Q: The target is an SMI1/KNR4 family protein from Xanthomonadaceae: MNTWQPITVEELNALIAEQLVDCSADQQEFFERFKVAPYLVPIARLGNTETVFIVAEAGDLVLYYEDVEEGFNISGLSPDGAIATPHCEQWELRHALIHLAVA

The starting antibody Fv, numbered sequentially along each chain, is: VH: QVQLVQSGAEVKKPGSSVKVSCKASGYNFFPYFIEWVRQAPGQGLEWMGIIFPDDDQIDYNQRFKGRVTITADESTSTAYMELSSLRSEDTAVYYCARVDFFTIPGGDLWGQGTLVTVSS VL: DIVMTQTPLSLSVTPGQPASISCRSSQSVVTSKGYIYLHWYLQKPGQSPQLLIYEVSNRASGVPDRFSGSGSGTDFTLKISRVEAEDVGVYYCMQNLKSRATFGQGTKLEIK

The predicted pose of the binder on its target:
Amino acid sequence: MNTWQPITVEELNALIAEQLVDCSADQQEFFERFKVAPYLVPIARLGNTETVFIVAEAGDLVLYYEDVEEGFNISGLSPDGAIATPHCEQWELRHALIHLAVA
Amino acid sequence: QVQLVQSGAEVKKPGSSVKVSCKASGYNFFPYFIEWVRQAPGQGLEWMGIIFPDDDQIDYNQRFKGRVTITADESTSTAYMELSSLRSEDTAVYYCARVDFFTIPGGDLWGQGTLVTVSS
Amino acid sequence: DIVMTQTPLSLSVTPGQPASISCRSSQSVVTSKGYIYLHWYLQKPGQSPQLLIYEVSNRASGVPDRFSGSGSGTDFTLKISRVEAEDVGVYYCMQNLKSRATFGQGTKLEIK
Repeated sequence: MNTWQPITVEELNALIAEQLVDCSADQQEFFERFKVAPYLVPIARLGNTETVFIVAEAGDLVLYYEDVEEGFNISGLSPDGAIATPHCEQWELRHALIHLAVA
Repeated sequence: QVQLVQSGAEVKKPGSSVKVSCKASGYNFFPYFIEWVRQAPGQGLEWMGIIFPDDDQIDYNQRFKGRVTITADESTSTAYMELSSLRSEDTAVYYCARVDFFTIPGGDLWGQGTLVTVSS
Repeated sequence: DIVMTQTPLSLSVTPGQPASISCRSSQSVVTSKGYIYLHWYLQKPGQSPQLLIYEVSNRASGVPDRFSGSGSGTDFTLKISRVEAEDVGVYYCMQNLKSRATFGQGTKLEIK
């Protein structure tokens, strides 16, 4: 029996708050500058279109939570607003912010 | 005191290798990068590569491809640069520098430099 | 690789007079976040390089306000409003877009 459920915005906000504790003060300031209220966008998952939450926007890039892989990821958006480059990274927030800062 | 302290000067023969250490103290190693820059006598600065010590995110200047290896040991807050197959033109001062991409993305803290002399 | 080109490569300046150093990048040095990763370093004789200006125009800690940076696109300038004897050394511009750095050739500043 498959009991997996998509992450809720409440669960995601709690996860972010928990993982920010492991970030440096400078990383927390960086996230504060680019964070957005989480919102859903389409993502392609092996022949299906599903949704993920965007949690930060920095120029052309978005930080999203891949709730199947349980990690933060980075992508651009396609012209229709979907995740352009789906990835399966399992980054915790502190590492995802490193990747966003250097991109 | 916030500092990067490098290993001492070395004299090497052509064809050998050198490994320079860079020990950080006075700050948390995470989330800083360590980059390596060299300067041949009378010449400008030449970037060699960079590492993020926690998950070994590494990038190299293509000029050194295959000859440079950059590593880090987070438990000792020490980064290393190893240059192999040494040639006389590798004679230079080698610097490490800290980079903070969240606040001051330029190298705001530099080691004292390590002179490596390659001669027969 | 992004090539950084400095002009002039050498300056001889009377104390108290201004100095200006130009740096041109072969392509954009703007991050995906919209910041411009163009920095200036000073290497005084016998010393390690030290950060002077970061992100085009921000002075590093302890840098006198006679140093200023400006520029946009691919053209950047470092200015010293009144050169002092302690300003002698080699000035480098540097970009580090996507954590990959390249330096300009350096500009040697001397007092005449």

A: All structures and effects of substitutions discussed here are computational predictions, not measurements.

Q: Heavy Phe102 lies against target Asp26, Gln27, Phe30, Leu97, Ile98 and Ala101, while light Tyr37 grazes Ala101. Is a variant with heavy F102W and light Y37E predicted to outperform its parent, the starting design?

A: No, it falls far short, and no reliable binding pose emerges. Tryptophan may be too bulky for the site, but the glutamate could also be responsible.

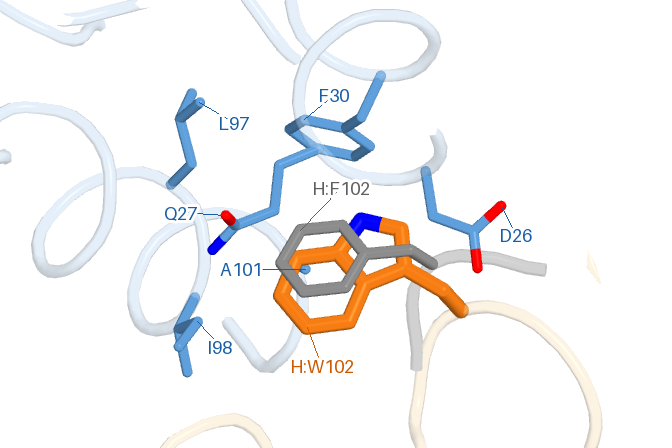
Heavy F102W is shown near target Phe30, Leu97 and Ile98, with the old side chain gray, the new one orange and target residues blue. Only one of the repeated predictions is pictured each time, with dashes for its possible hydrogen bonds; the text follows the consensus of the predictions, so the two can differ.

Q: Light Tyr35 hydrogen-bonds to target Arg33 and rests on Phe34. Pair light Y35P with heavy F102P: tighter, looser or the same?

A: Predicted binding is far looser, again without a dependable pose. Two aromatic rings are gone and proline may distort either loop, though the effects can't be separated.

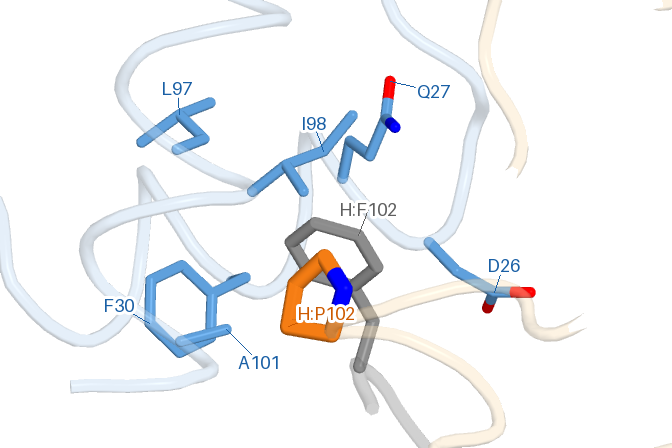
Heavy F102P is shown among target Gln27, Phe30, Leu97 and Ile98.

Q: Heavy Gln57 hydrogen-bonds to target His99. Where does Q57L land relative to the parent?

A: Above it in the predictions, so it becomes the parent. Leucine packs against His99, suggesting that nonpolar contact serves this spot better than a hydrogen bond that competes with water.

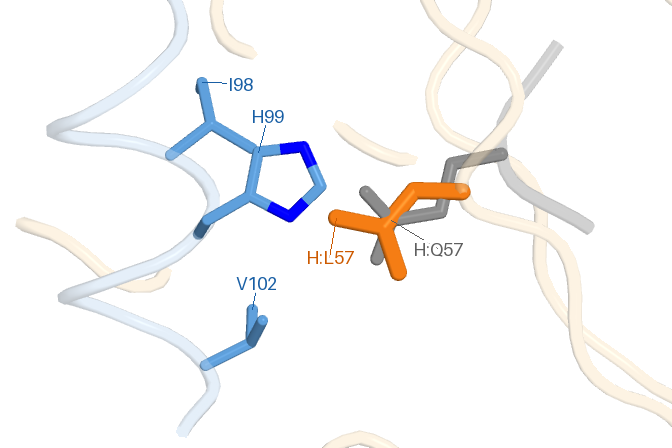
Heavy Q57L is shown beside target Ile98, His99 and Val102.

Q: Does light Y35N, replacing the tyrosine on target Arg33 and Phe34, help or hurt?

A: Neither, as modelled, and the parent stays. Asparagine finds no lasting contact, and light Lys33 loses hydrogen bonds to the backbone of target Leu100 and Ala103. The contacts don't explain why this costs so little.

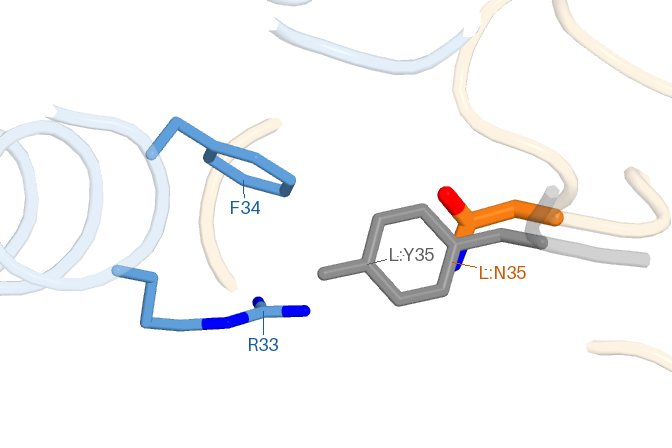
Light Y35N is shown with target Arg33 and Phe34.

Q: Heavy Leu57 touches target His99, and heavy Phe102 still sits by target Phe30 and Ile98. Would heavy L57W with F102R strengthen the grip?

A: No, the predicted grip is far weaker, and the antibody can't be placed with confidence. Burying a charge in a largely hydrophobic patch is a plausible cause, although the tryptophan may contribute.

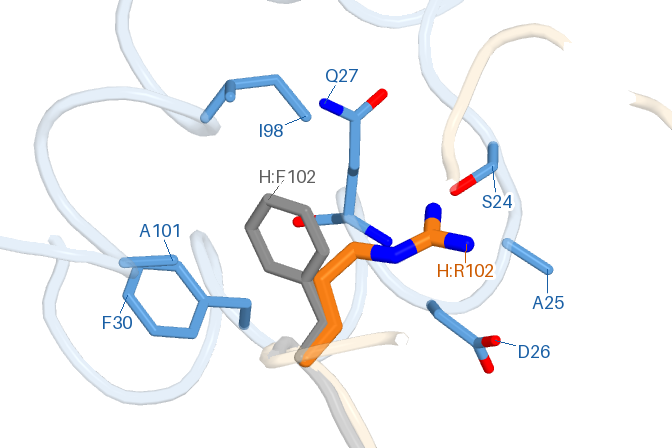
Heavy F102R is overlaid on the parent's pose near target Asp26, Phe30 and Ile98.

Q: Light Thr31 has no consistent contact with the target. Is T31F tolerated without loss of affinity?

A: Yes, predicted affinity even improves, and the substitution is kept. The ring reaches target Phe30, Phe34, Ala58 and Ala101, while light Ser32 gains a hydrogen bond to the backbone of target Gly59. Covering this hydrophobic surface apparently outweighs the losses, which include heavy Asp54's bonds to target Arg94 and His95.

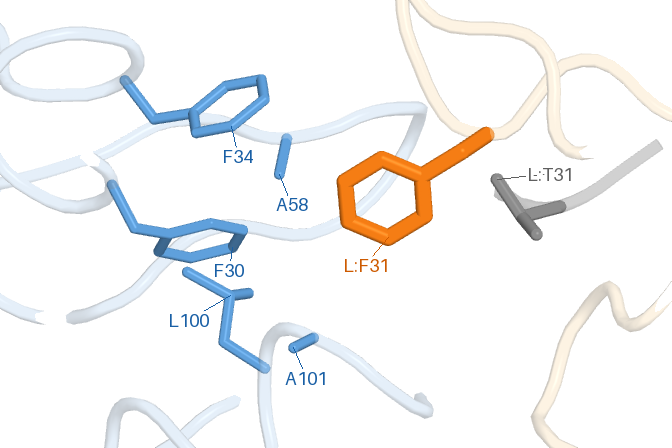
Light T31F is shown among target Phe30, Phe34, Ala58 and Ala101.

Q: Heavy Pro31 rests on target Ser24 and Gln27. Is it correct to say that P31D outperforms the parent?

A: It is predicted to, and it becomes the parent. Aspartate keeps the Ser24 contact and forms a salt bridge with target Arg94, which also bonds to heavy Asp54 again and to the backbone of heavy Phe30. Heavy Phe102's backbone gains a hydrogen bond to target Arg33. An acid near Arg94 may help organize this polar network.

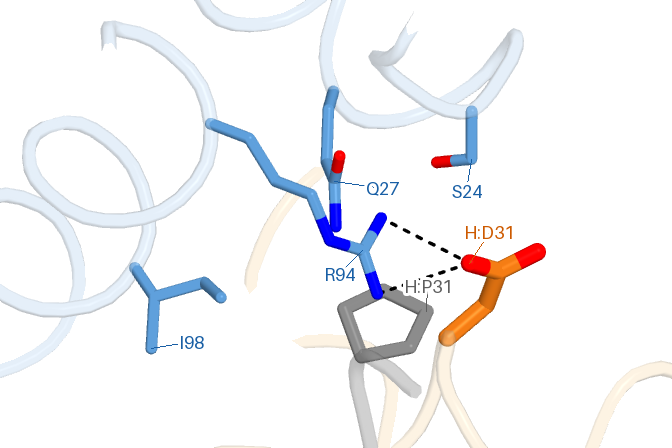
Heavy P31D is shown with target Ser24, Gln27 and Arg94.

Q: Heavy Phe52 contacts target Ile98, and heavy Leu57 now touches target His99 and Val102. What is the verdict on heavy F52Y with L57D?

A: Much looser predicted binding, so neither is kept. Tyrosine still meets Ile98, but aspartate holds no stable contact, and heavy Asp31 leaves target Ser24. Losing leucine's packing probably matters, though the added hydroxyl isn't tested alone.

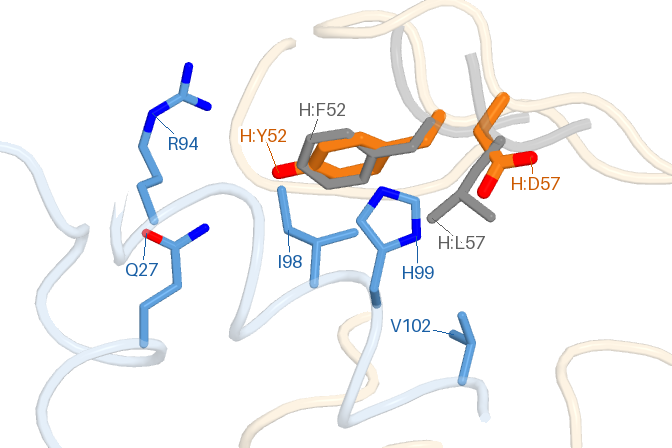
Heavy F52Y and L57D are shown near target Ile98, His99 and Val102.

Q: Heavy Asp55 hydrogen-bonds to target His95 and His99. Where does D55I land?

A: Above the parent in the computed ranking, and it is carried forward. Isoleucine lies against target His95 and Ile98. As with heavy Q57L, this helix face seems to prefer nonpolar packing to hydrogen bonds with its histidines.

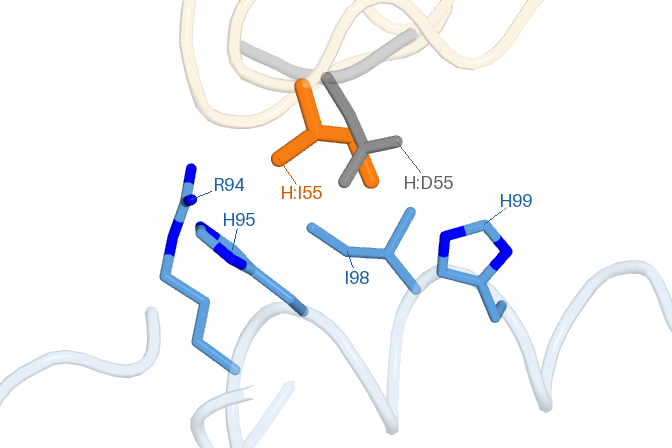
Heavy D55I is shown beside target His95, Ile98 and His99.

Q: Heavy Phe52 still rests on target Ile98. Does F52W help or hurt?

A: It hurts predicted binding, so phenylalanine stays. Tryptophan keeps the Ile98 contact and heavy Phe102 picks up target Leu97, but heavy Asp100 slips off target Asp26 and light Ser32 off target Ala58. The larger ring may shift how the antibody sits.

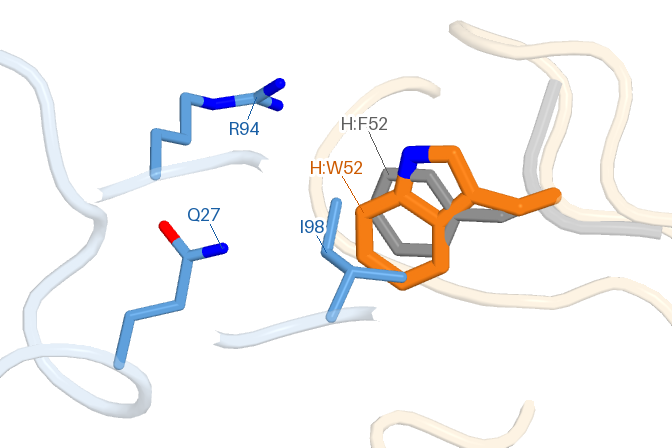
Heavy F52W is shown with target Gln27, Arg94 and Ile98.

Q: Light Ser99 touches target Val102. Would S99Y strengthen the grip?

A: No, it weakens the modelled grip and is dropped. Tyrosine also touches Val102, but heavy Leu57 no longer does, and light Ser32 loses target Ala58. Space around the valine may be limited.

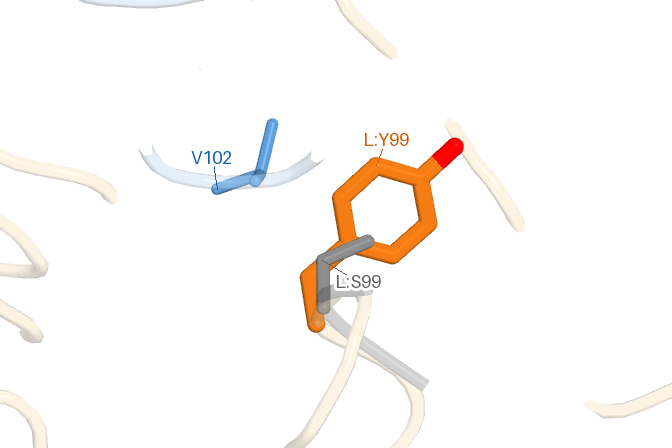
Light S99Y is shown next to target Val102.

Q: Heavy Asp100 sits against target Asp26, bringing like charges together. Is D100G tolerated without loss of affinity?

A: No, predicted affinity falls, and the parent stands. Glycine removes the repulsion but also the contact, and heavy Asp31 loses target Ser24, although heavy Ile55 gains target His99. Glycine may leave the loop carrying heavy Phe102 too flexible.

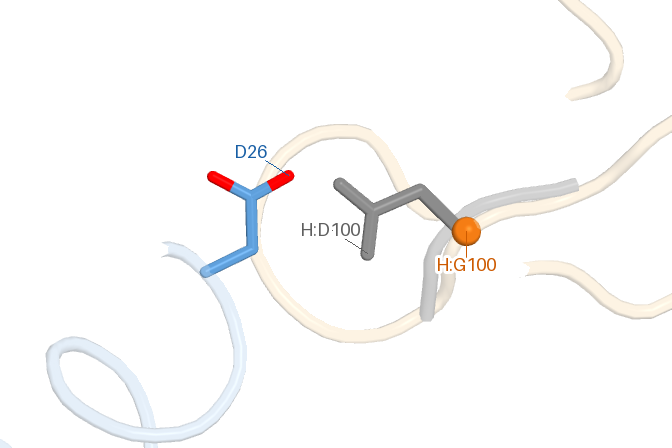
Heavy D100G is shown beside target Asp26.

Q: Heavy Phe30 hydrogen-bonds through its backbone to target Arg94, and heavy Thr103 touches target Asp26 and Glu29. Does heavy F30N with T103E outperform the parent?

A: In the predictions it does, and both are kept. Asparagine retains the backbone bond, which needs no aromatic ring. Glutamate lies against Asp26 despite their shared charge and no longer reaches Glu29. These contacts don't account for the gain, and neither substitution can be credited alone.

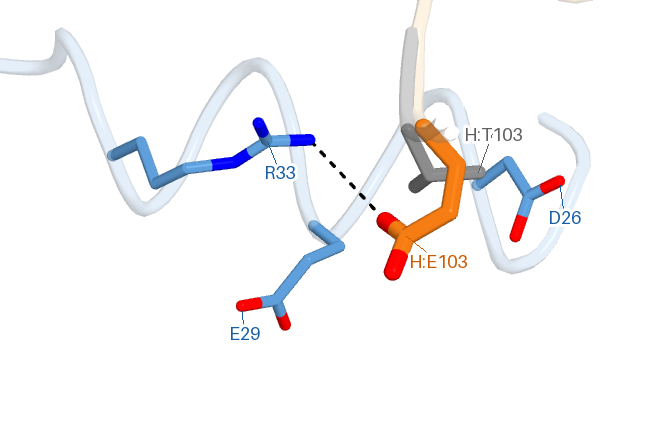
Heavy T103E is shown with target Asp26, Glu29 and Arg33.

Q: Heavy E103S removes that charge beside target Asp26. Tighter, looser or the same?

A: Predicted binding is about the same, so glutamate stays. Serine also touches Asp26, suggesting that charge matters little at this position.

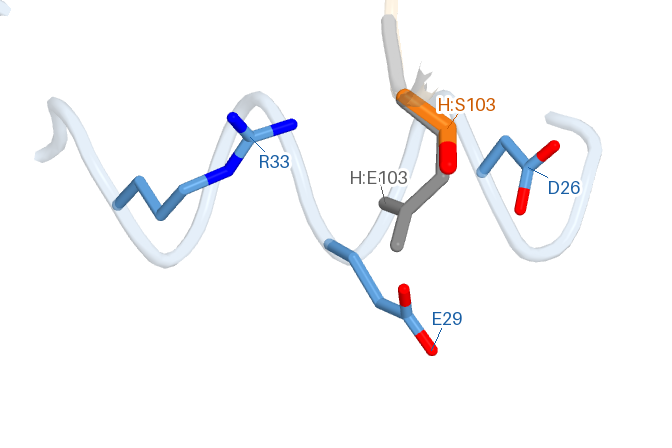
Heavy E103S is shown near target Asp26, Glu29 and Arg33.

Q: Heavy Phe101 and light Ser99 both contact target Val102. Where does heavy F101W with light S99W land?

A: Far below the parent, as computed, so it is set aside. Both tryptophans reach Val102, but heavy Phe33 loses it. Despite some new contacts elsewhere, heavy Asn30 and Asp31 also let go of target Arg94 and Ser24, respectively. Crowding would fit with light S99Y, though either ring could be responsible.

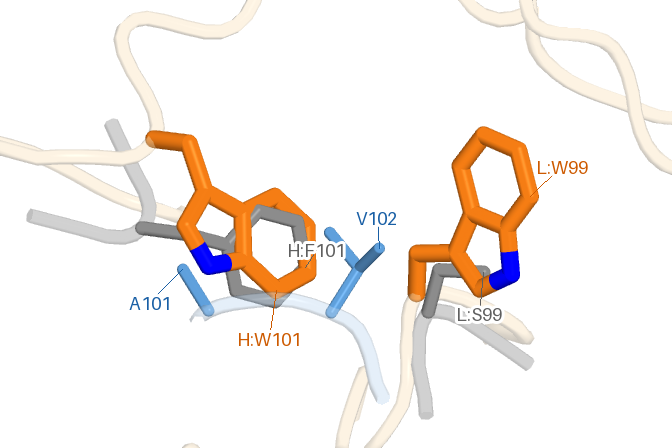
Heavy F101W and light S99W are shown with target Ala101 and Val102.

Q: Heavy Asp31 now contacts only target Ser24. Does returning to proline with D31P help or hurt?

A: It hurts predicted binding greatly, so aspartate stays. Proline only brushes Ser24, and the backbone hydrogen bonds from heavy Asn30 to target Arg94 and heavy Phe102 to target Arg33 disappear. New contacts with target His95 and His99 don't compensate. Both backbone bonds arrive with heavy P31D, so aspartate probably supports the surrounding geometry even without its own salt bridge.

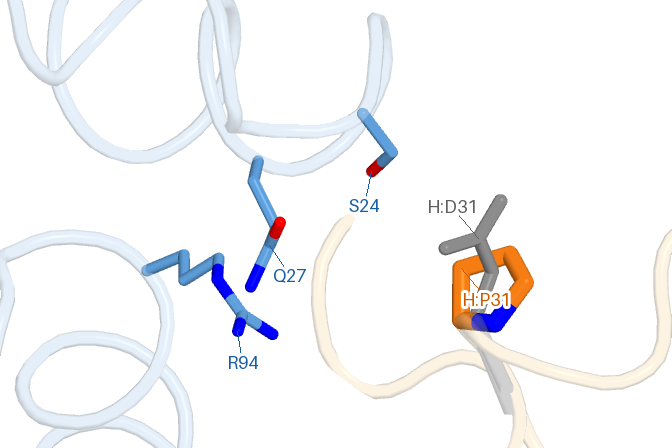
Heavy D31P is shown with target Ser24, Gln27 and Arg94.

Q: Which variant ranks best overall?

A: The one carrying heavy F30N, P31D, D55I, Q57L and T103E with light T31F. It has a confidently modelled interface and is predicted to bind far better than the start.

Its sequence is: VH: QVQLVQSGAEVKKPGSSVKVSCKASGYNFNDYFIEWVRQAPGQGLEWMGIIFPDIDLIDYNQRFKGRVTITADESTSTAYMELSSLRSEDTAVYYCARVDFFEIPGGDLWGQGTLVTVSS VL: DIVMTQTPLSLSVTPGQPASISCRSSQSVVFSKGYIYLHWYLQKPGQSPQLLIYEVSNRASGVPDRFSGSGSGTDFTLKISRVEAEDVGVYYCMQNLKSRATFGQGTKLEIK

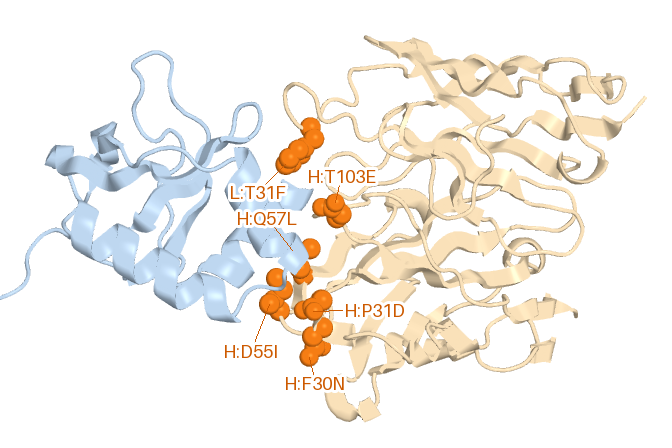
The whole complex is shown with the target pale blue, the antibody pale orange and side chains that differ from the start as orange spheres.

Q: What does this target want from a binder?

A: The predictions favor hydrophobic coverage of its helices. Heavy Phe102 and light Phe31 supply rings around target Phe30 and Ala101. Heavy Ile55 and Leu57 supply aliphatic side chains along target His95, Ile98, His99 and Val102, alongside heavy Phe33, Phe52 and Phe101. Near target Ser24 and Arg94, the favored arrangement is polar, with heavy Asp31, a salt bridge from heavy Asp54 and a backbone hydrogen bond from heavy Asn30. Heavy position 103 accepts glutamate or serine, and light position 35 tolerates asparagine in an early parent.

The predictions disfavor tryptophan at heavy 52, large rings at light 99, glycine at heavy 100 and proline at heavy 31. Replacing heavy Phe102 or putting an acid at heavy 57 also looks risky, though that evidence comes only from paired substitutions.